The target is the DNA-binding response regulator MtrA from Nitrososphaerota, possibly a single domain of it.

Target sequence: MTIRKILIIDDESDIAFVFKIILEEKGFVANVYNDPFIALSGYKPCYYALVMIDLRLPGMTGFELYNQLRKIDNITKICFLTSSEQFHKQYRSNEFQDFDPNLFIQKPVEITVLIDKITKIIEM

Starting minibinder sequence: PETLRELLLEIIRRGDPREARLARYILMMFKGNDDDEDDEEYDNLAIKILRRLPRRGDQPNIRDIVRRYIRRRGEDDEDDQ

A model of the two together, with the target as the first chain:
């Protein structure tokens, strides 16, 4: 059985840990970085089935991190975690408009909804 | 506490701000079918999360609350059937 690997980049370490444990219980391997610069320096291109990036990170936005990852990996699926509907509501005037709305997951998210969304993204 | 919900509420009341925030977050993520009974799967998952949190020095922490909940579940109820 092929075990799919998920990377989580979120500076809220307790919340990232919750996602990690949930994903592991659902049969994934989940790795977490709390610092986007460390995540970028250690990033393995084409290694993960999915990268989950929190939009609010220390020192850069999740969109900025996305752009950096895409310079070295243009294949791996990437989605975004939001802690506020405000990011989603602003999509007409900024970077949100460049992305499929289904690539945004608002936190907190119920477990079955989370698993359904990430599975659909991975299978796209 | 007798249920996962009661456990999480006790942590919210008695935990430090980080522990309370985490417990509220778990409560929101596990809201699926928590009206009248907790799924044993969700209960076990929440316990895994709560037990694996880093310790906080010498302060009281939620580990004792969680440990008591696990002991009570194992001693009292699920062995009847």
């Amino acid at each position: 059985m092929t075990i799919r690997k998920i990377l989580i980049i979120d500076d809220e370490s307790d919340i990232a840990f919750v996602f990690k444990i949930i994903l592991e219980e659902k049969g994934f391997v989940a790795n977490v970085y709390n610092d986007p610069f460390i995540a970028l320096s250690g990033y393995k291109p084409c290694y993960y089935a999915l990268v989950m990036i929190d939009l609010r990170l220390p020192g850069m936005t999740g969109f900025e991190l996305y752009n950096q990852l895409r310079k070295i990996d243009n294949i791996t699926k990437i989605c975004f975690l939001t802690s506020s509907e405000q990011f989603h509501k602003q999509y007409r005037s900024n970077e949100f408009q460049d992305f499929d709305p289904n690539l945004f997951i608002q936190k907190p998210v119920e477990i079955t909804v989370l698993i359904d969304k990430i599975t659909k993204i991975i299978e796209m | 506490p007798e249920t996962l919900r009661e456990l999480l509420l006790e942590i919210i009341r008695r935990g430090d701000p980080r522990e309370a925030r985490l417990a509220r977050y778990i409560l929101m993520m596990f809201k699926g079918n928590d009206d009248d009974e907790d799924d044993e799967e969700y209960d076990n998952l929440a316990i895994k999360i709560l037990r694996r949190l880093p310790r906080r020095g010498d302060q009281p922490n939620i580990r004792d609350i969680v440990r008591r909940y696990i002991r009570r579940r194992g001693e009292d109820d699920e062995d009847d059937q």

Every structure and outcome here is a computational prediction, and none comes from an experiment.

## Step 1: G32→P

We begin in a binder loop, where G32 just grazes the target's E110. The G32→P change is predicted to help binding. The proline makes no lasting contact with the target, so contacts do not explain the gain. It may stiffen the loop, since proline restricts a backbone that glycine leaves flexible. This design becomes the incumbent, our best so far.

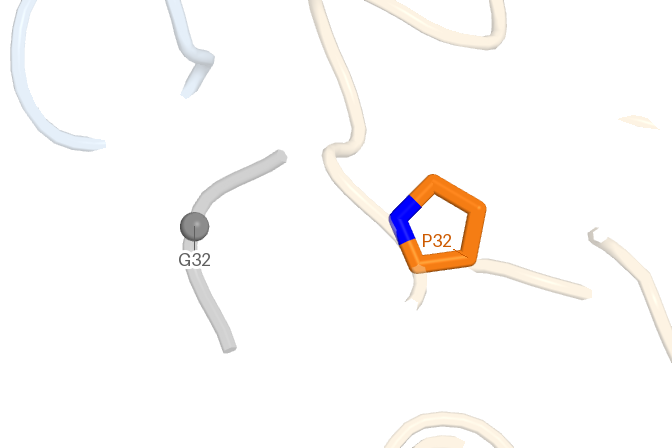
G32→P, with the old binder overlaid on the new pose and no target residue near enough to draw; in the close-ups, old side chains are gray, new ones orange and target residues blue. The close-ups each come from a single predicted structure, whose polar contacts are dashed; the text goes by what most predictions agree on, which may be fewer bonds.

## Step 2: Q59→F

Binder Q59, also in a loop, has no regular partner on the target. Following Q59→F, predicted binding is enhanced.

The new ring only brushes target D14, but contacts change along the binder's third helix. Y42 meets target T112, I49 meets I22 and L53 meets F17, while K48 lets go of I21. The benefit may therefore be indirect, coming from how that helix sits. We carry F59 forward.

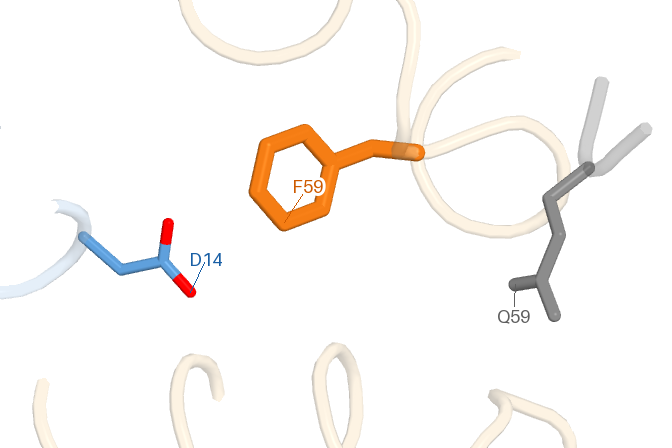
Q59→F beside target D14, with the old binder overlaid on the new pose.

## Step 3: R63→E

This replacement reverses a charge in the binder's fourth helix, where R63 stays clear of the target. When you put R63→E into the binder, predicted affinity roughly holds. The glutamate finds no partner either, which probably explains why the charge matters so little. The incumbent stays.

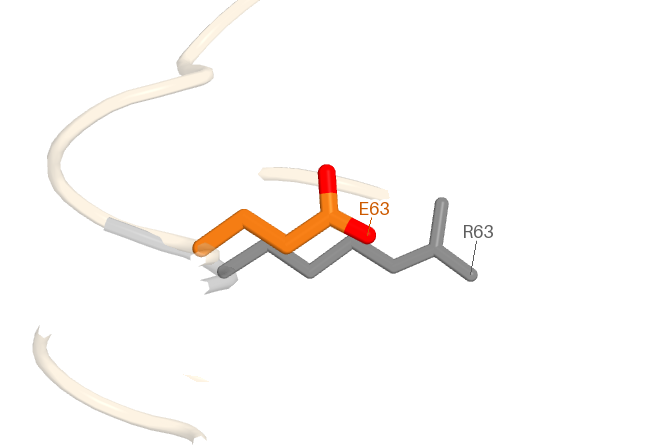
R63→E, with no target residue close enough to show.

## Step 4: M29→V

M29, in the binder's second helix, nestles against target F19, I22 and V109, and its backbone hydrogen-bonds to the backbone of I111. For this binder, M29→V is predicted to hinder binding.

Valine keeps only the I22 contact, and the hydrogen bond goes. Binder F30 and Y42 both lose target I111, and Y42 also loses T112. Binder M28 picks up F19, while R21 picks up I15 but comes close to the like-charged K107. Valine is nonpolar, yet probably too short to fill the space that methionine reaches. We keep M29.

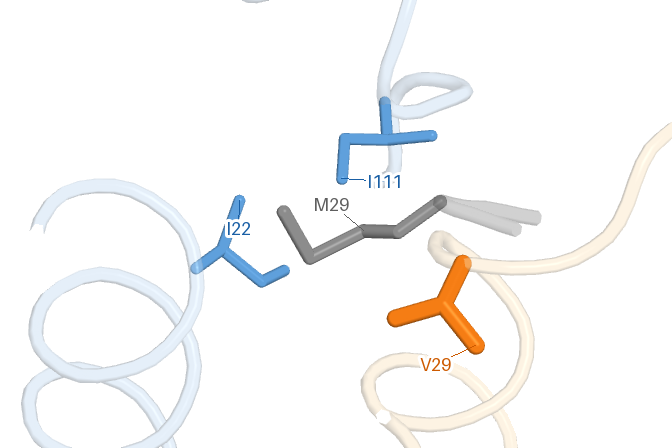
M29→V with target I22 and I111, the old binder overlaid on the new pose.

## Step 5: R18→K

Earlier in the same helix, binder R18 forms a salt bridge with target D14. The R18→K change is predicted to be neutral for binding. Lysine makes the same bridge, which suggests that either positive side chain can serve here. The incumbent retains its arginine.

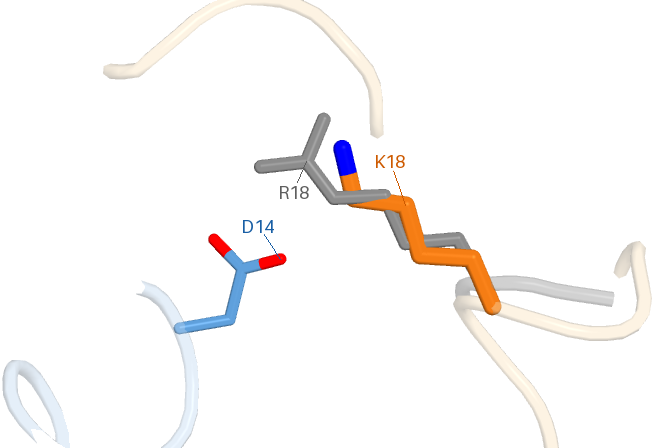
R18→K next to target D14.

## Step 6: E37→R

Binder E37 lies in an acidic loop and does not engage the target. Following E37→R, predicted binding is essentially unaltered. Arginine does not engage it either, so the charge here seems to have little bearing on the interface. We leave E37 in place.

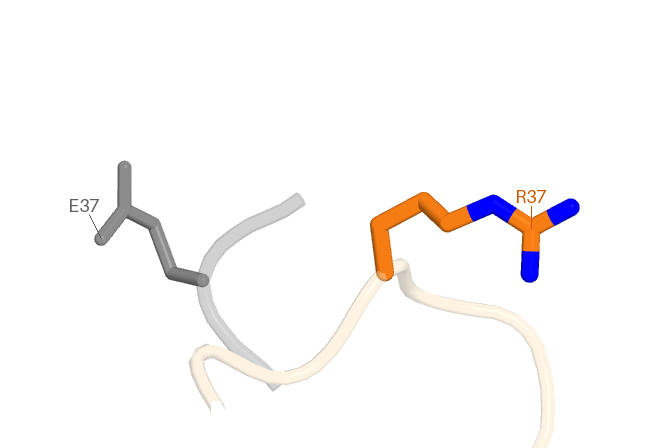
E37→R, with the old binder overlaid on the new pose and no target residue within drawing range.

## Step 7: N33→H

Binder N33 sits right after our proline and makes no consistent contact with the target. When you put N33→H into the binder, modelled affinity stays about level. Histidine offers a larger, aromatic side chain, but apparently has nothing on the target to rest against. The incumbent is unchanged.

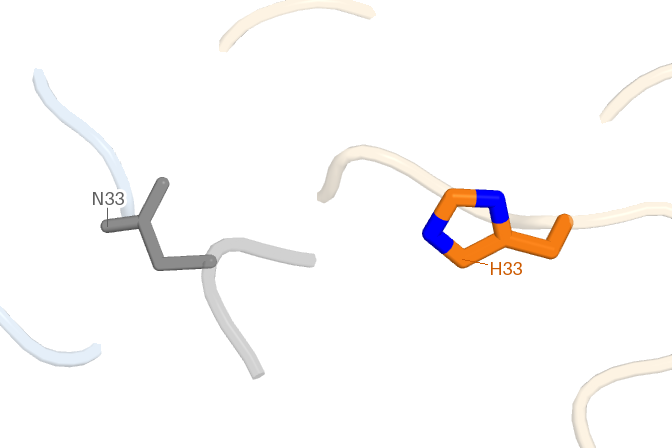
N33→H, with the old binder overlaid on the new pose and no target residue nearby to draw.

## Step 8: R52→E

In the binder's third helix, R52 lies against target F17 and I21 and forms a salt bridge with E24. For this binder, R52→E is predicted to be binding-neutral.

Glutamate still touches F17, but gives up both I21 and the bridge. We might infer that the arginine brings little net benefit, as can happen with an exposed salt bridge that competes with water. The replacement is not adopted.

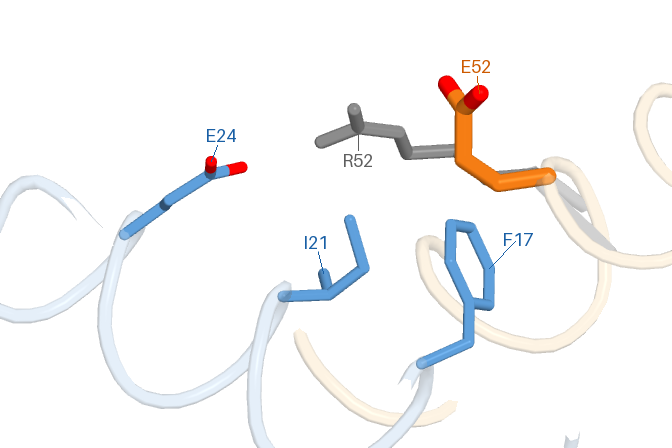
R52→E among target F17, I21 and E24.

## Step 9: R56→V

About a helical turn further along, binder R56 pairs with target D14 and leans on F17. The R56→V change is predicted to make little difference to binding. Valine preserves the F17 contact and drops the salt bridge. That bridge looks dispensable, perhaps because binder R18 can also pair with D14. R56 stays in the incumbent.

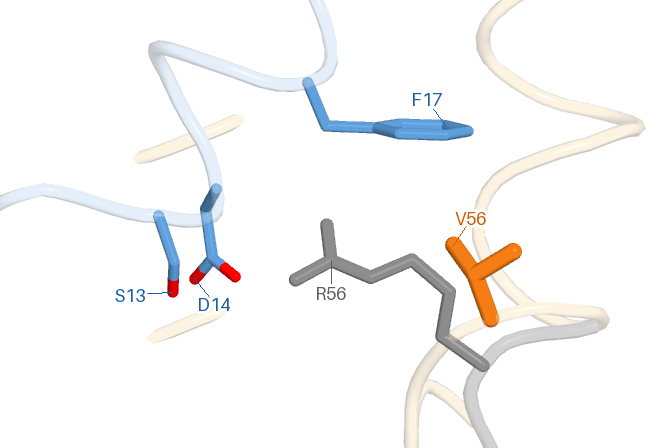
R56→V with target S13, D14 and F17.

## Step 10: E41→F

Near the start of the third helix, binder E41 has only a glancing contact with target K26. Following E41→F, computed binding is much the same.

The ring settles against target E25, and binder Y42 now touches K26 and hydrogen-bonds to it. Meanwhile, binder K48 loses its packing against E25, and R52 loses its bridge to E24. The gains and losses plausibly cancel, and we keep E41.

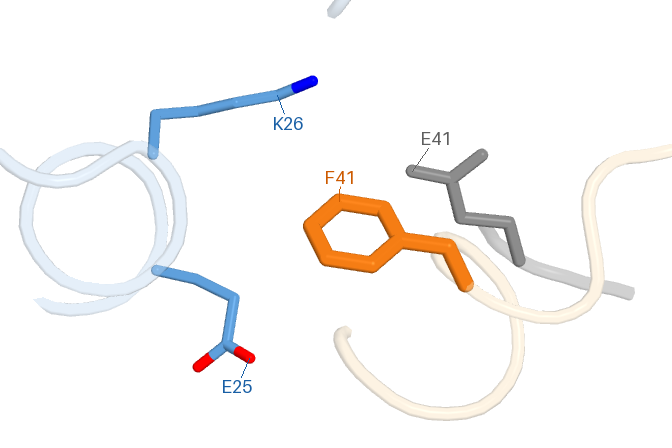
E41→F beside target E25 and K26.

## Step 11: N33→S

We return to binder N33, the loop residue with no target partner. When you put N33→S into the binder, expected affinity hardly moves. Serine stays out of contact, just as histidine does, so this position seems tolerant of both smaller and larger polar side chains. The incumbent stands.

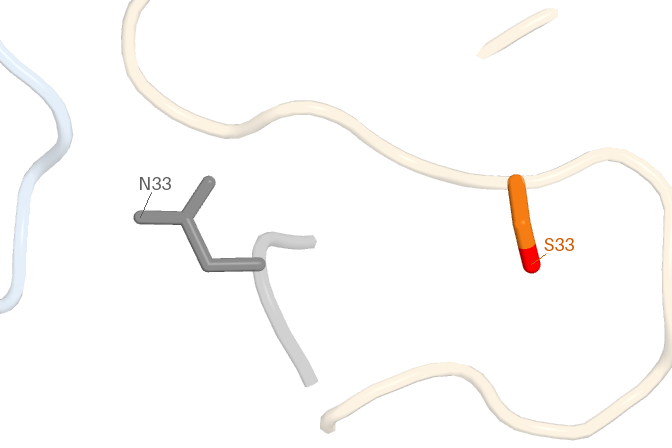
N33→S, with the old binder overlaid on the new pose and no target residue close enough to appear.

## Step 12: K31→R

In the same loop, binder K31 lightly touches target E110. For this binder, K31→R is predicted to be about neutral. Arginine lies more fully against E110, but forms no salt bridge. A little more contact between flexible, charged side chains is probably worth little, and K31 remains.

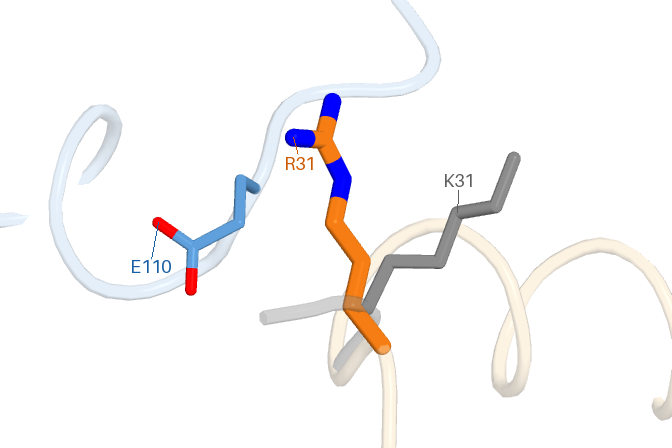
K31→R next to target E110.

## Step 13: Y42→D

Binder Y42, in the third helix, rests on target I111 and T112. The Y42→D change is predicted to leave binding about where it is. Aspartate loses both contacts, so the contact pattern does not account for this outcome. Evidently a large side chain can touch the target without being essential to the prediction. The incumbent keeps Y42.

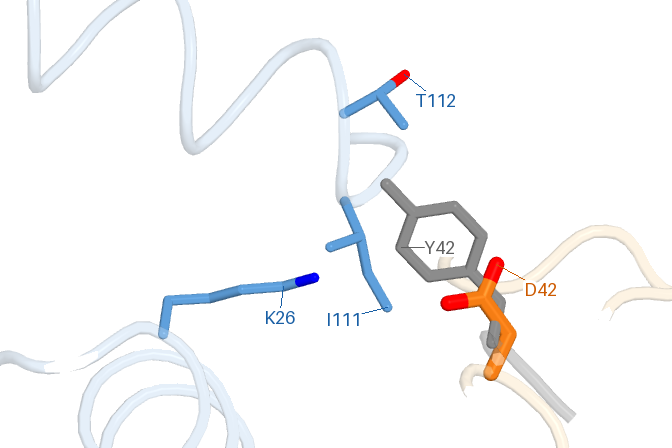
Y42→D with target K26, I111 and T112.

## Step 14: M29→Q

Back in the second helix, binder M29 contacts target F19, I22 and V109, with its backbone hydrogen bond to I111. Following M29→Q, predicted binding is sharply reduced.

Glutamine hydrogen-bonds to the backbone of target V109 and I111, but the nonpolar packing at this position disappears. As with valine, binder F30 and Y42 lose their hold around I111, and R21 approaches the target's positive K107. Binder M28 gains a contact with V109.

Glutamine has roughly methionine's length, while valine shares its nonpolar character. The likely lesson is that this site needs both, and that hydrogen bonds cannot repay the cost of putting a polar group in a greasy spot. M29 stays.

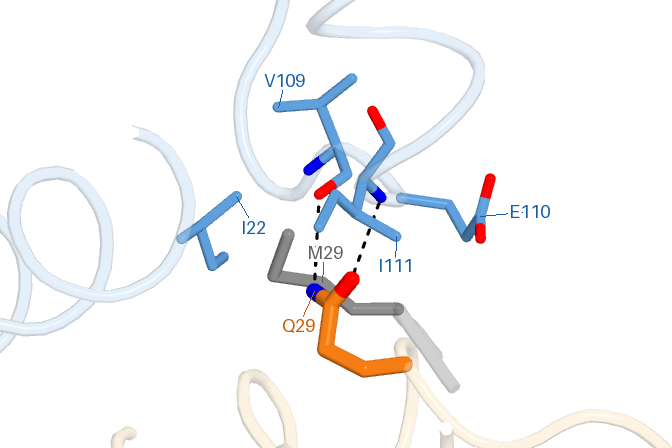
M29→Q with target I22, V109, E110 and I111, the old binder overlaid on the new pose.

## Step 15: R52→L

Binder R52 still spans target F17 and I21 and pairs with E24. When you put R52→L into the binder, predicted affinity rises.

Leucine keeps both nonpolar contacts and gives up the salt bridge. Elsewhere, binder Y42 gains a hydrogen bond to target K26, although that bond also appears with E41→F without an overall gain. Since arginine and glutamate fare alike here and leucine fares better, the F17 and I21 surface probably prefers an uncharged, hydrophobic cover. This design becomes the incumbent.

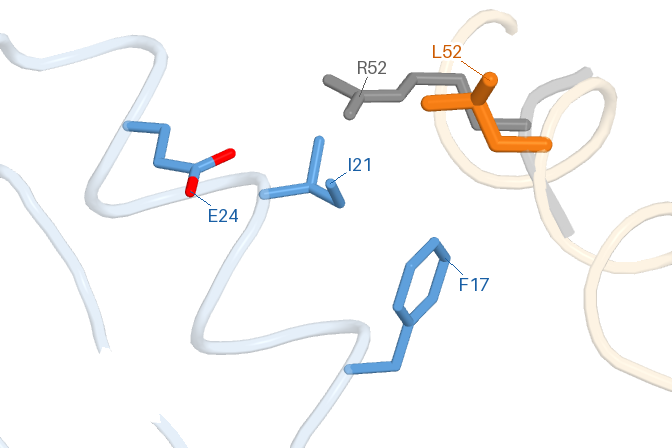
R52→L among target F17, I21 and E24.

## Step 16: I49→Q

A turn earlier in that helix, binder I49 fits against target V18, I21 and I22. For this binder, I49→Q is predicted to hinder binding severely.

Glutamine makes no stable contact, and the binder shifts on the target. Binder M29 picks up V18 and I111, and R63 reaches F17, but Y42 loses K26, I111 and T112. The isoleucine likely anchors the helix on a hydrophobic patch that is a poor home for an amide. We keep I49.

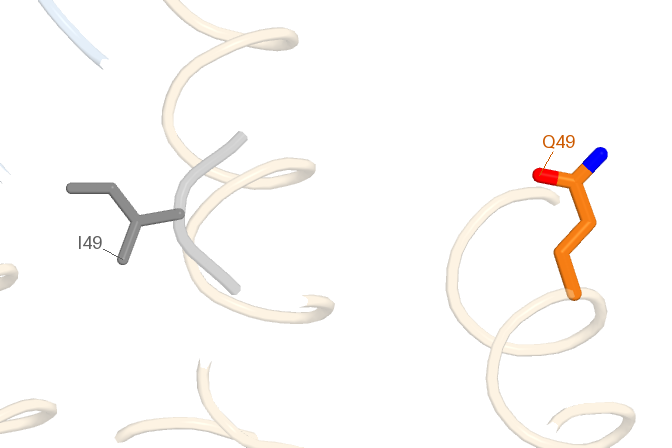
I49→Q, with the old binder overlaid on the new pose and no target residue near enough to draw.

## What the target wants

The best design overall carries G32→P+Q59→F+R52→L. It is predicted to bind far better than the starting design, and its interface is modelled with confidence.

Final sequence: PETLRELLLEIIRRGDPREARLARYILMMFKPNDDDEDDEEYDNLAIKILRLLPRRGDFPNIRDIVRRYIRRRGEDDEDDQ

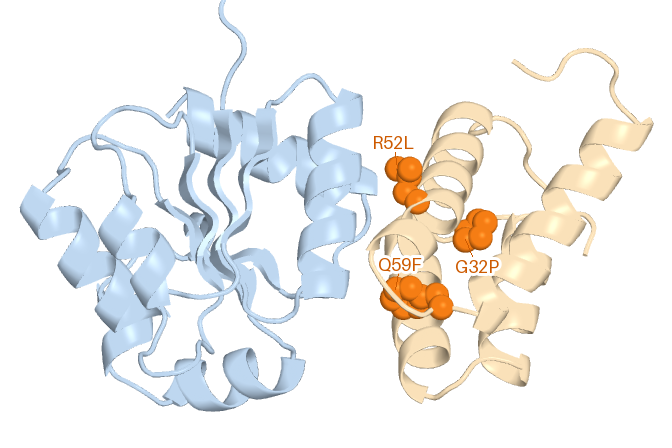
The whole final complex, with the target pale blue, the binder pale orange and the side chains that differ from the start shown as orange spheres.

Above all, the predictions favor nonpolar side chains over the target's hydrophobic face. Binder position 29 does best with the long, flexible methionine, which reaches target F19, I22 and V109 while its backbone bonds to I111. Position 49 favors isoleucine against V18, I21 and I22, and position 52 favors leucine over F17 and I21. Binder Y25, M28, F30, L45 and L53 add to this surface in the model, though no step tests them.

The predictions also favor proline at binder position 32 and phenylalanine at 59, probably for indirect reasons. The charged rim is more forgiving: position 18 accepts arginine or lysine opposite target D14, and the salt bridges from 52 and 56 can be given up. The replacements tried at binder positions 31, 33, 37, 41, 42 and 63 change little.

What the predictions argue against is shortening the side chain at 29 or placing a polar one at 29 or 49, even when it offers new hydrogen bonds.